# Substitutions in an antibody Fv against a streptococcal MmcQ/YjbR protein

Target, an MmcQ/YjbR family DNA-binding protein from Streptococcus: MKAQDKIEFCKEVGQSLPGAKVYFRDGWDCFYFDLEGKYFAMMGVDEDAYITLKNNPDKNEELRQVYSDVIRPGYYTSKKHWNSIDLHAEEITSNMLEQLIKESYNLVFATLTKKGIVCLKQMKL

Starting Fv, with heavy (HC) and light (LC) chains each numbered sequentially: VH: QVQLVQSGAEVKKPGASVKVSCKASGYDDDDDEIQWVRQAPGQGLEWMGEINLYNGKTEYTENFKDRVTMTRDTSTSTVYMELSSLRSEDTAVYYCARDYFGDRPNEFDTVWGQGTLVTVSS VL: DIQMTQSPSSLSASVGDRVTITCGASENIRRYLNWYQQKPGKAPKLLIYGASRLADGVPSRFSGSGSGTDFTLTISSLQPEDFATYYCQNTRSAPKTFGQGTKVEIK

This is the structural model for those sequences.
């Protein structure tokens, strides 16, 4: 898959998740993956086609060791909890991206307040 | 509220060492770097190095790597910067800084300590 | 080490003026650049992160642009509280070097 195809795939995965909204932020030039006002991903485009995702700190470190030129600590995020993944890299598959996006969503979902949980329930999920 | 509180001003003689502390409060965890930046009188900002509170990893500029040691105490959320073999040109305000990461858009900030004046004079 | 070069070193302006400050990096730092404001006797304050992202509580008259090696901070209508020194910082990799600063003075 080319980087542009991975960008569209990540948007589709993010949009499929309960209560998630994926939109482009003008001036920031990135896609923002929103769950009840909290982000679970940010994705650059073109030269900055990276997706920044939350994961378990031990898993983040493991991924950085295995994919040392491709997966890096997140920029402008907690380096412990967030990695940035280069979407140009061929070793980054759609199956891997789908799994990592869903894990980031689940971790952010776990931080929601009662108001956020009530809102998701009203969506008949 | 997040804040960084530094130790008080120091006066040192050439050849001595100084150890400046920086205590973080109001953060939920110890998961990122604390940077050290100095500013000589009338001069710009000079990045010295950083230490990660979580894993203790350090990065120093080449200028300081032989004279600077950064350490941490996770139990008090405090880092220390020790500069040895002081010279008169080391007279500066020493700042610590740490990023704050919010869960929402626009909640990112870089929080700075109040600064610690170190004066090196004979 | 990545060198950061600001231009101009100083400028004089009046309230209401549009002010533009530039920052050049010696190598590609993508969008990993911060802008700070500093007033005498105070610690720096973050204005812009990631080249163009406005920090919380910063007035919308401040804006940042650029990527790669060429970056710009713009103040669309200068206010009395904006007279200060401004710094850019490389945040792509350590050492996270600063530009030399740009002093904005009242005309």
């Amino acid at each position: 898959m080319k980087a542009q195809d991975k960008i569209e795939f990540c948007k589709e995965v993010g949009q499929s998740l309960p209560g998630a909204k994926v939109y482009f932020r003008d001036g920031w030039d990135c896609f923002y993956f929103d769950l009840e006002g909290k982000y679970f991903a940010m994705m650059g485009v073109d030269e900055d086609a990276y997706i920044t995702l939350k994961n378990n700190p031990d898993k983040n470190e493991e991924l950085r060791q295995v994919y040392s030129d491709v997966i890096r600590p997140g920029y402008y995020t907690s380096k412990k909890h967030w990695n940035s993944i280069d979407l140009h890299a061929e070793e980054i598959t759609s199956n891997m991206l789908e799994q990592l996006i869903k894990e980031s969503y689940n971790l952010v979902f776990a931080t929601l307040t009662k108001k956020g949980i009530v809102c998701l329930k009203q969506m008949k999920l | 509220q997040v804040q960084l509180v530094q130790s008080g001003a120091e006066v040192k003689k050439p050849g001595a060492s100084v150890k400046v502390s920086c205590k973080a409060s109001g953060y939920d965890d110890d998961d990122d770097e604390i940077q050290w930046v100095r500013q000589a009188p009338g001069q710009g900002l000079e990045w010295m190095g950083e230490i990660n509170l979580y894993n203790g990893k350090t990065e120093y500029t080449e200028n300081f790597k032989d004279r600077v040691t950064m350490t941490r105490d996770t139990s008090t959320s405090t880092v220390y910067m020790e500069l040895s073999s002081l010279r008169s040109e080391d007279t500066a305000v020493y700042y610590c800084a740490r990023d704050y990461f919010g869960d929402r858009p626009n909640e990112f900030d870089t929080v700075w300590g109040q600064g610690t004046l170190v004066t090196v004079s004979s | 080490d990545i060198q950061m070069t600001q231009s101009p070193s100083s400028l004089s302006a009046s309230v209401g003026d549009r002010v533009t400050i530039t920052c050049g990096a010696s190598e590609n730092i993508r969008r990993y650049l911060n802008w700070y404001q500093q007033k005498p006797g105070k610690a720096p304050k973050l204005l812009i992160y990631g080249a163009s992202r406005l920090a919380d509580g910063v007035p919308s008259r401040f804006s940042g642009s650029g990527s790669g090696t060429d970056f710009t901070l713009t103040i669309s209508s200068l206010q009395p509280e904006d007279f200060a020194t401004y710094y850019c910082q490389n945040t792509r990799s350590a050492p996270k070097t600063f530009g030399q600063g740009t002093k904005v003075e009242i005309k």

All structures and binding outcomes here are computed predictions, not measurements.

## The heavy-chain loops and their neighbours

Trial 1 makes HC D103->R, R104->D, P105->G and F108->I in CDR-H3. In the parent (the best design so far), D103 salt-bridges target K38, R104 grazes target G37 and Y39, and P105 and F108 rest on target Y32 and Y76 respectively. Swap these in and the Fv ends up a far weaker predicted binder. D104 takes over the salt bridge, but G105 and I108 hardly reach the target, and HC N106 leaves target W28. Lost packing against aromatic rings is a likely cost.

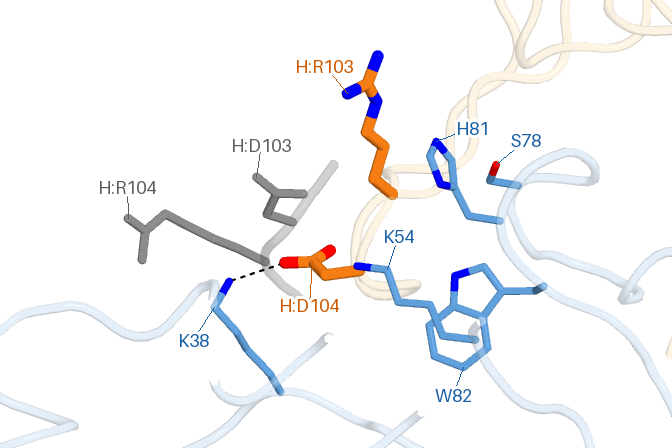
HC D103->R and R104->D near target K38, K54 and W82, with the parent laid onto the new pose; old side chains are gray, new ones orange and target residues blue. In every panel, a dashed line is a polar contact in that particular model; the text goes by what most predictions agree on, which may be fewer bonds.

Trial 2 pairs HC D32->E with HC F108->L. D32 skims target T77, S78 and K79, and F108 lies against target Y76. With both in place, the model appears to underperform the parent by a wide margin. E32 still only skims the loop and L108 keeps its partner, so the contacts do not explain the loss.

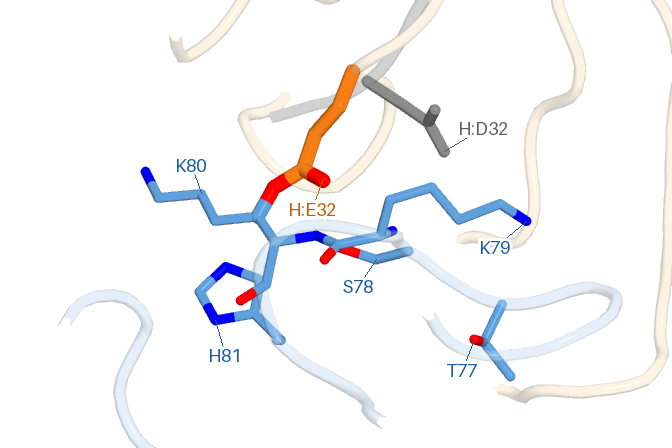
HC D32->E beside the target loop from T77 to H81.

Trial 3 tests HC P105->I and N106->I, where the old residues touch target Y32 and W28 respectively. What the pair produces is essentially unaltered predicted binding, and the parent stays. I105 spreads across target Y32, D34 and Y39, while I106 holds target W28. This patch seems to tolerate branched hydrocarbon without rewarding it.

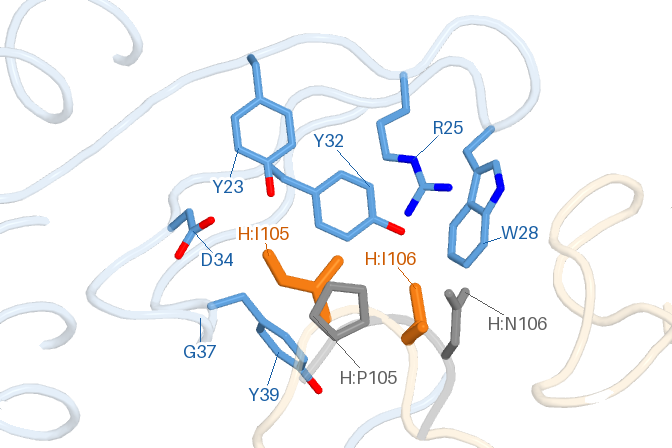
HC P105->I and N106->I with target W28, Y32, D34 and Y39.

Trial 4 combines HC G102->L, D103->N and F108->H with LC Y49->F. G102 brushes target Y39, D103 pairs with target K38, and F108 and framework Y49 both contact target Y76. This variant is dropped, as it is predicted to bind worse. L102 finds no steady partner, N103 hydrogen-bonds to the target Y39 backbone, and both new rings stay on target Y76. Losing the salt bridge may outweigh F49's added contact with target W28.

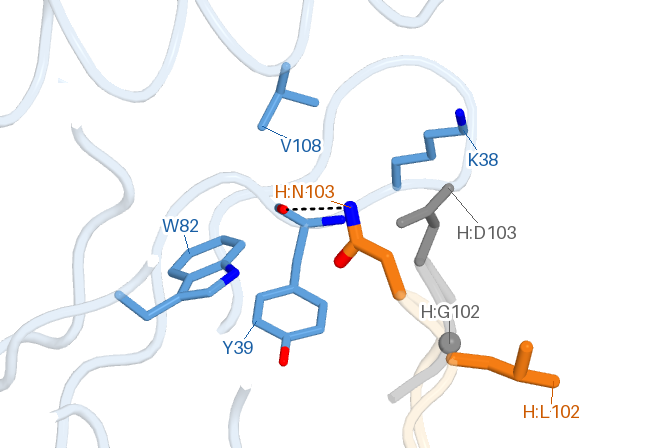
HC D103->N and G102->L with target K38, Y39 and W82.

## Both chains around the target's Y75–H81 loop

Trial 5 makes HC D31->R, HC D32->N and LC S52->D. D31 hydrogen-bonds to target S78 and leans on target K80 and H81, D32 skims that loop, and S52 bonds to the target G27 backbone. Swap in all three and modelled binding ends up much weaker. The pose shifts, R31 merely rests on target S78, and N32 and D52 hold no lasting contact. Removing two acids beside a lysine-bearing loop is plausibly unfavourable.

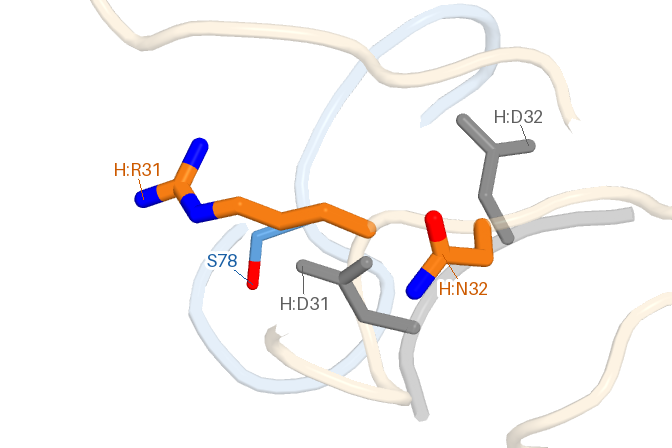
HC D31->R and D32->N near target S78, with the parent laid onto the new pose.

Trial 6 introduces HC Y54->R with LC R31->A, Y32->H and G50->T. Y54 touches target K80, R31 touches target D48, LC Y32 covers target Y75 and Y76, and the G50 backbone bonds to target Y76. With these in place, the Fv is predicted to fall far short of the parent. No reliable pose emerges, so there are no new contacts to interpret.

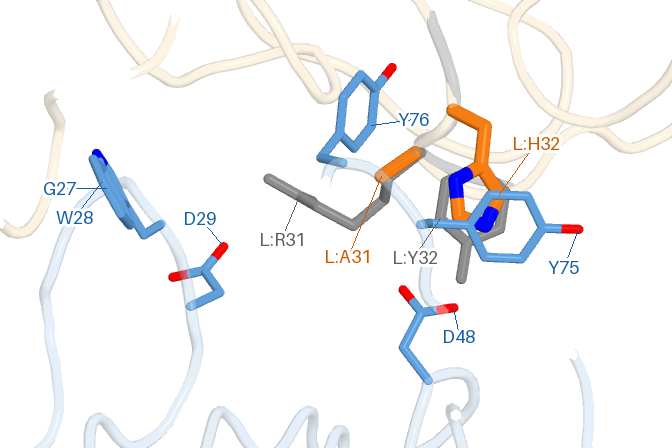
LC Y32->H and R31->A near target D48, Y75 and Y76, with the variant laid onto the parent's pose.

Trial 7 makes HC F101->Y and D103->R with LC Y32->V and R53->I. F101 lies along target Y76 to S78, D103 pairs with target K38, LC Y32 covers target Y75 and Y76, and R53 meets target W28. What the set produces is weaker computed binding. Y101 adds hydrogen bonds to target T77 and K79, and V32 and I53 keep their partners, but R103 disengages. Charge reversal beside target K38 is a reasonable suspect.

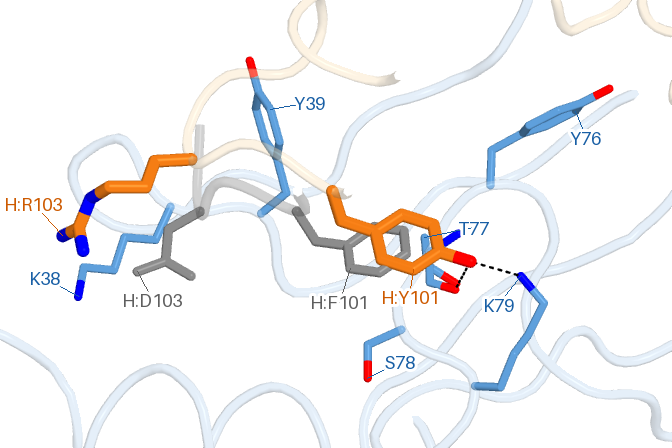
HC F101->Y and D103->R with target K38, Y39 and Y76 to K79.

Trial 8 couples HC F101->Q with LC N34->Y. Both old residues press on target Y76, and N34 also hydrogen-bonds to it. This variant is a drop, with far worse predicted binding. The complex cannot be placed with confidence; crowding by the new tyrosine and loss of the phenyl ring are only guesses at the cause.

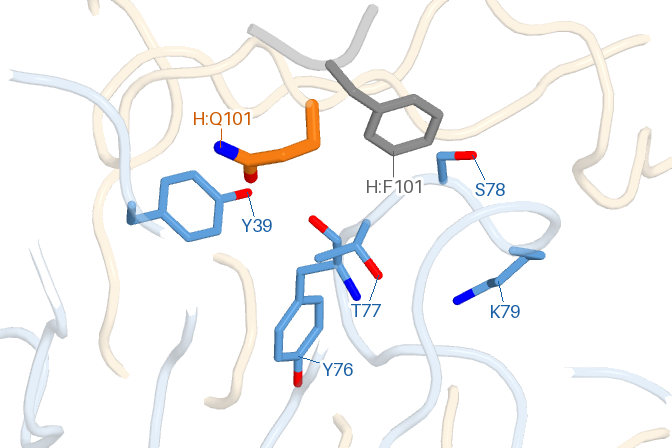
HC F101->Q with target Y39 and Y76 to K79.

## The light-chain loops and adjoining CDR-H3

Trial 9 makes LC R30->I, R31->K and R92->F. R30 salt-bridges target D48 and hydrogen-bonds to target Y50, R31 touches target D48, and R92 sits near the like charge of target R72. Swap these in and the Fv ends up a stronger predicted binder, becoming the parent. I30 makes little contact, but K31 takes up the salt bridge and F92 lies against target R72. Relief of repulsion probably helps, though new heavy-chain contacts also appear and no substitution is isolated.

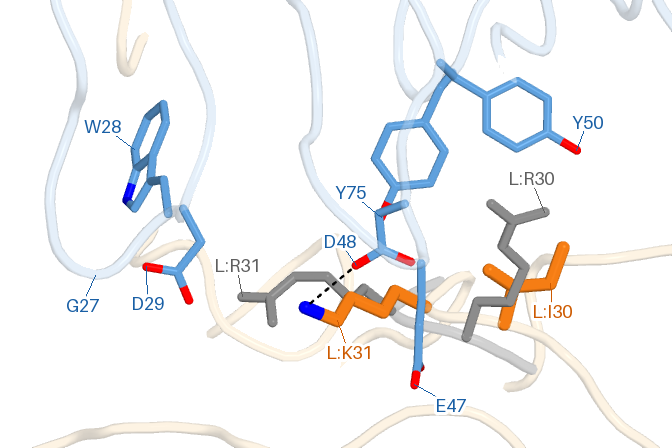
LC R31->K and R30->I with target D48, Y50 and Y75.

Trial 10 tests HC F108->V with LC S52->D. F108 sits on target Y76, while S52 now only grazes target G27 and W28. With the pair in place, the model appears to trail the parent badly. V108 loses steady contact and D52 gains none. Valine is probably too short, and aspartate may be unwelcome near target D29.

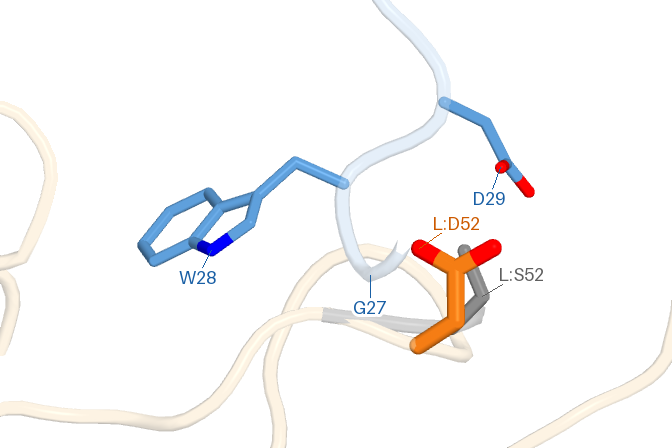
LC S52->D beside target G27, W28 and D29.

Trial 11 makes HC R104->D and LC S52->K. R104 hydrogen-bonds to the target G37 backbone, and S52 grazes target G27 and W28. What these produce is tighter predicted binding, and both carry forward. K52 salt-bridges target D29, while D104 only brushes target Y39. The pose shifts: HC Y54 and N55 gain hydrogen bonds to target helix residues D58 and E61, and HC D103 stops packing against target K38. The new charge pair and helix contacts may together explain the gain.

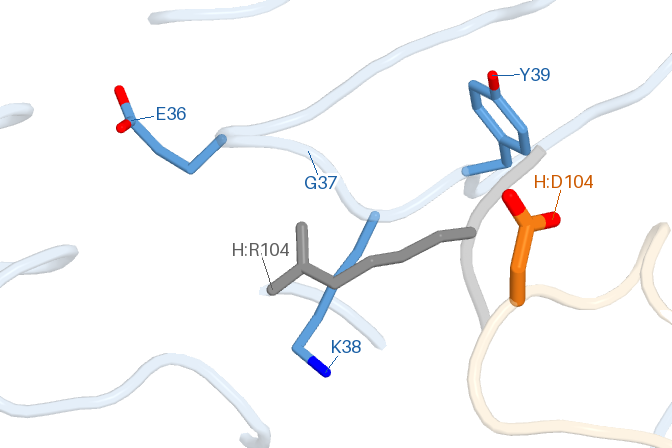
HC R104->D beside target E36 to Y39.

## The target's K80 and aromatic surfaces

Trial 12 combines HC D31->E and E107->L with LC R53->I and K96->Y. D31 shares a backbone hydrogen bond with target K80, R53 rests on target W28, and the other two have no steady partner. This variant is a keeper, predicted to bind better, and becomes the parent. E31 salt-bridges target K80, neighbouring HC D32 gains hydrogen bonds to target S78 and the K80 backbone, and I53 keeps target W28. Glutamate's longer reach is a plausible reason, though L107 and Y96, still out of contact, could act indirectly.

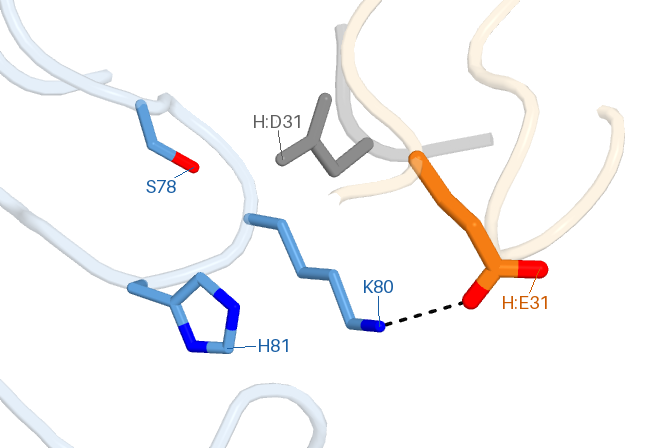
HC D31->E with target S78, K80 and H81.

Trial 13 makes HC P105->Y, HC F108->W and LC I30->T, whose old side chains meet target Y39, Y76 and D48 respectively. Swap them in and expected binding ends up weaker. Y105 reaches target T77 and W82, and W108 stays on target Y76, but T30 loosens and HC N106 leaves target W28. The larger rings may displace CDR-H3.

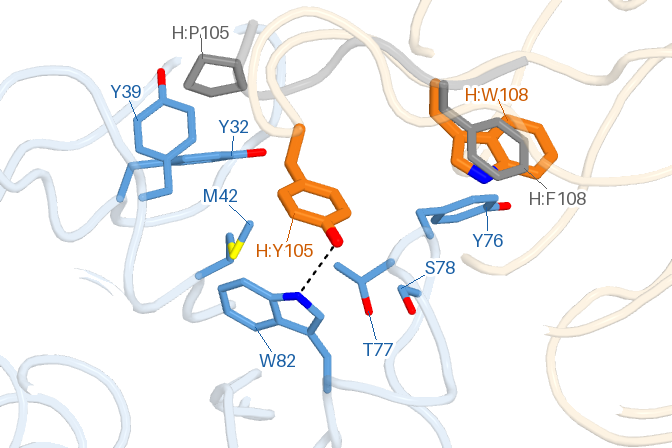
HC P105->Y and F108->W with target Y39, Y76, T77 and W82.

Trial 14 introduces HC D32->A, Y54->R and F101->N with LC Y49->L. D32 hydrogen-bonds along target S78 to K80, Y54 spans target P57, D58 and K80, and F101 and Y49 both meet target Y76. With these in place, the Fv is predicted to underperform the parent severely. A32 loses its bonds, R54 faces the like charge of target K80, and N101 covers less of the loop, although L49 keeps target Y76. Lost hydrogen bonds, repulsion and reduced packing could all contribute.

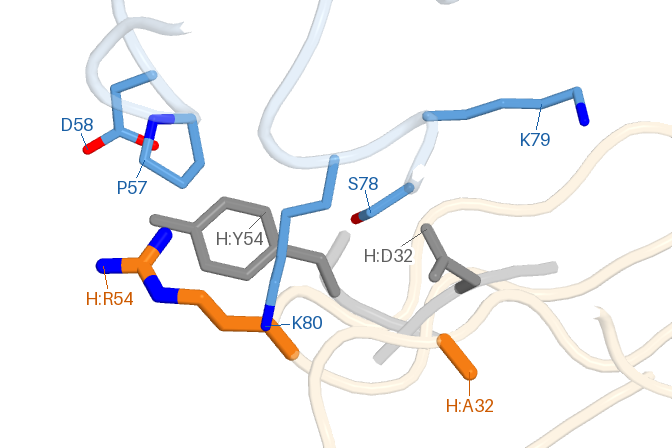
HC Y54->R and D32->A with target P57, D58 and S78 to K80.

## The whole interface

The best design comes from trial 12 and includes the substitutions of trials 9 and 11. Its interface is confidently modelled, and it is predicted to bind far better than the starting Fv.

Final sequence: VH: QVQLVQSGAEVKKPGASVKVSCKASGYDDDEDEIQWVRQAPGQGLEWMGEINLYNGKTEYTENFKDRVTMTRDTSTSTVYMELSSLRSEDTAVYYCARDYFGDDPNLFDTVWGQGTLVTVSS VL: DIQMTQSPSSLSASVGDRVTITCGASENIIKYLNWYQQKPGKAPKLLIYGAKILADGVPSRFSGSGSGTDFTLTISSLQPEDFATYYCQNTFSAPYTFGQGTKVEIK

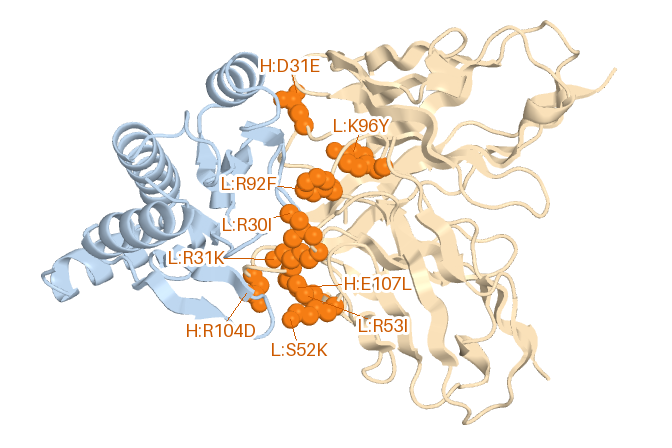
The final complex, target pale blue and binder pale orange, with side chains that differ from the start as orange spheres.

Substitutions always come in groups here, so preferences at single positions are inferences. The predictions favor enclosing target Y76 with aromatic HC F101, HC F108, LC Y32 and LC Y49, supported by hydrogen bonds from LC N34, T91 and the G50 backbone. Every variant replacing HC F108 fares worse, those with aliphatic side chains most of all.

Around that centre, they favor complementary charge: acids at HC 31, 32 and 99 toward target K79 and K80, and lysines at LC 31 and 52 toward target D48 and D29. Aspartate appears to suit HC 32, tyrosine HC 54 against the target helix, and uncharged phenylalanine LC 92 beside target R72. Isoleucine is tolerated against target W28.

The predictions disfavor variants carrying arginine at HC 31, 54 or 103, near target lysines, or aspartate at LC 52, as well as those that enlarge LC N34 or G50 beside target Y76.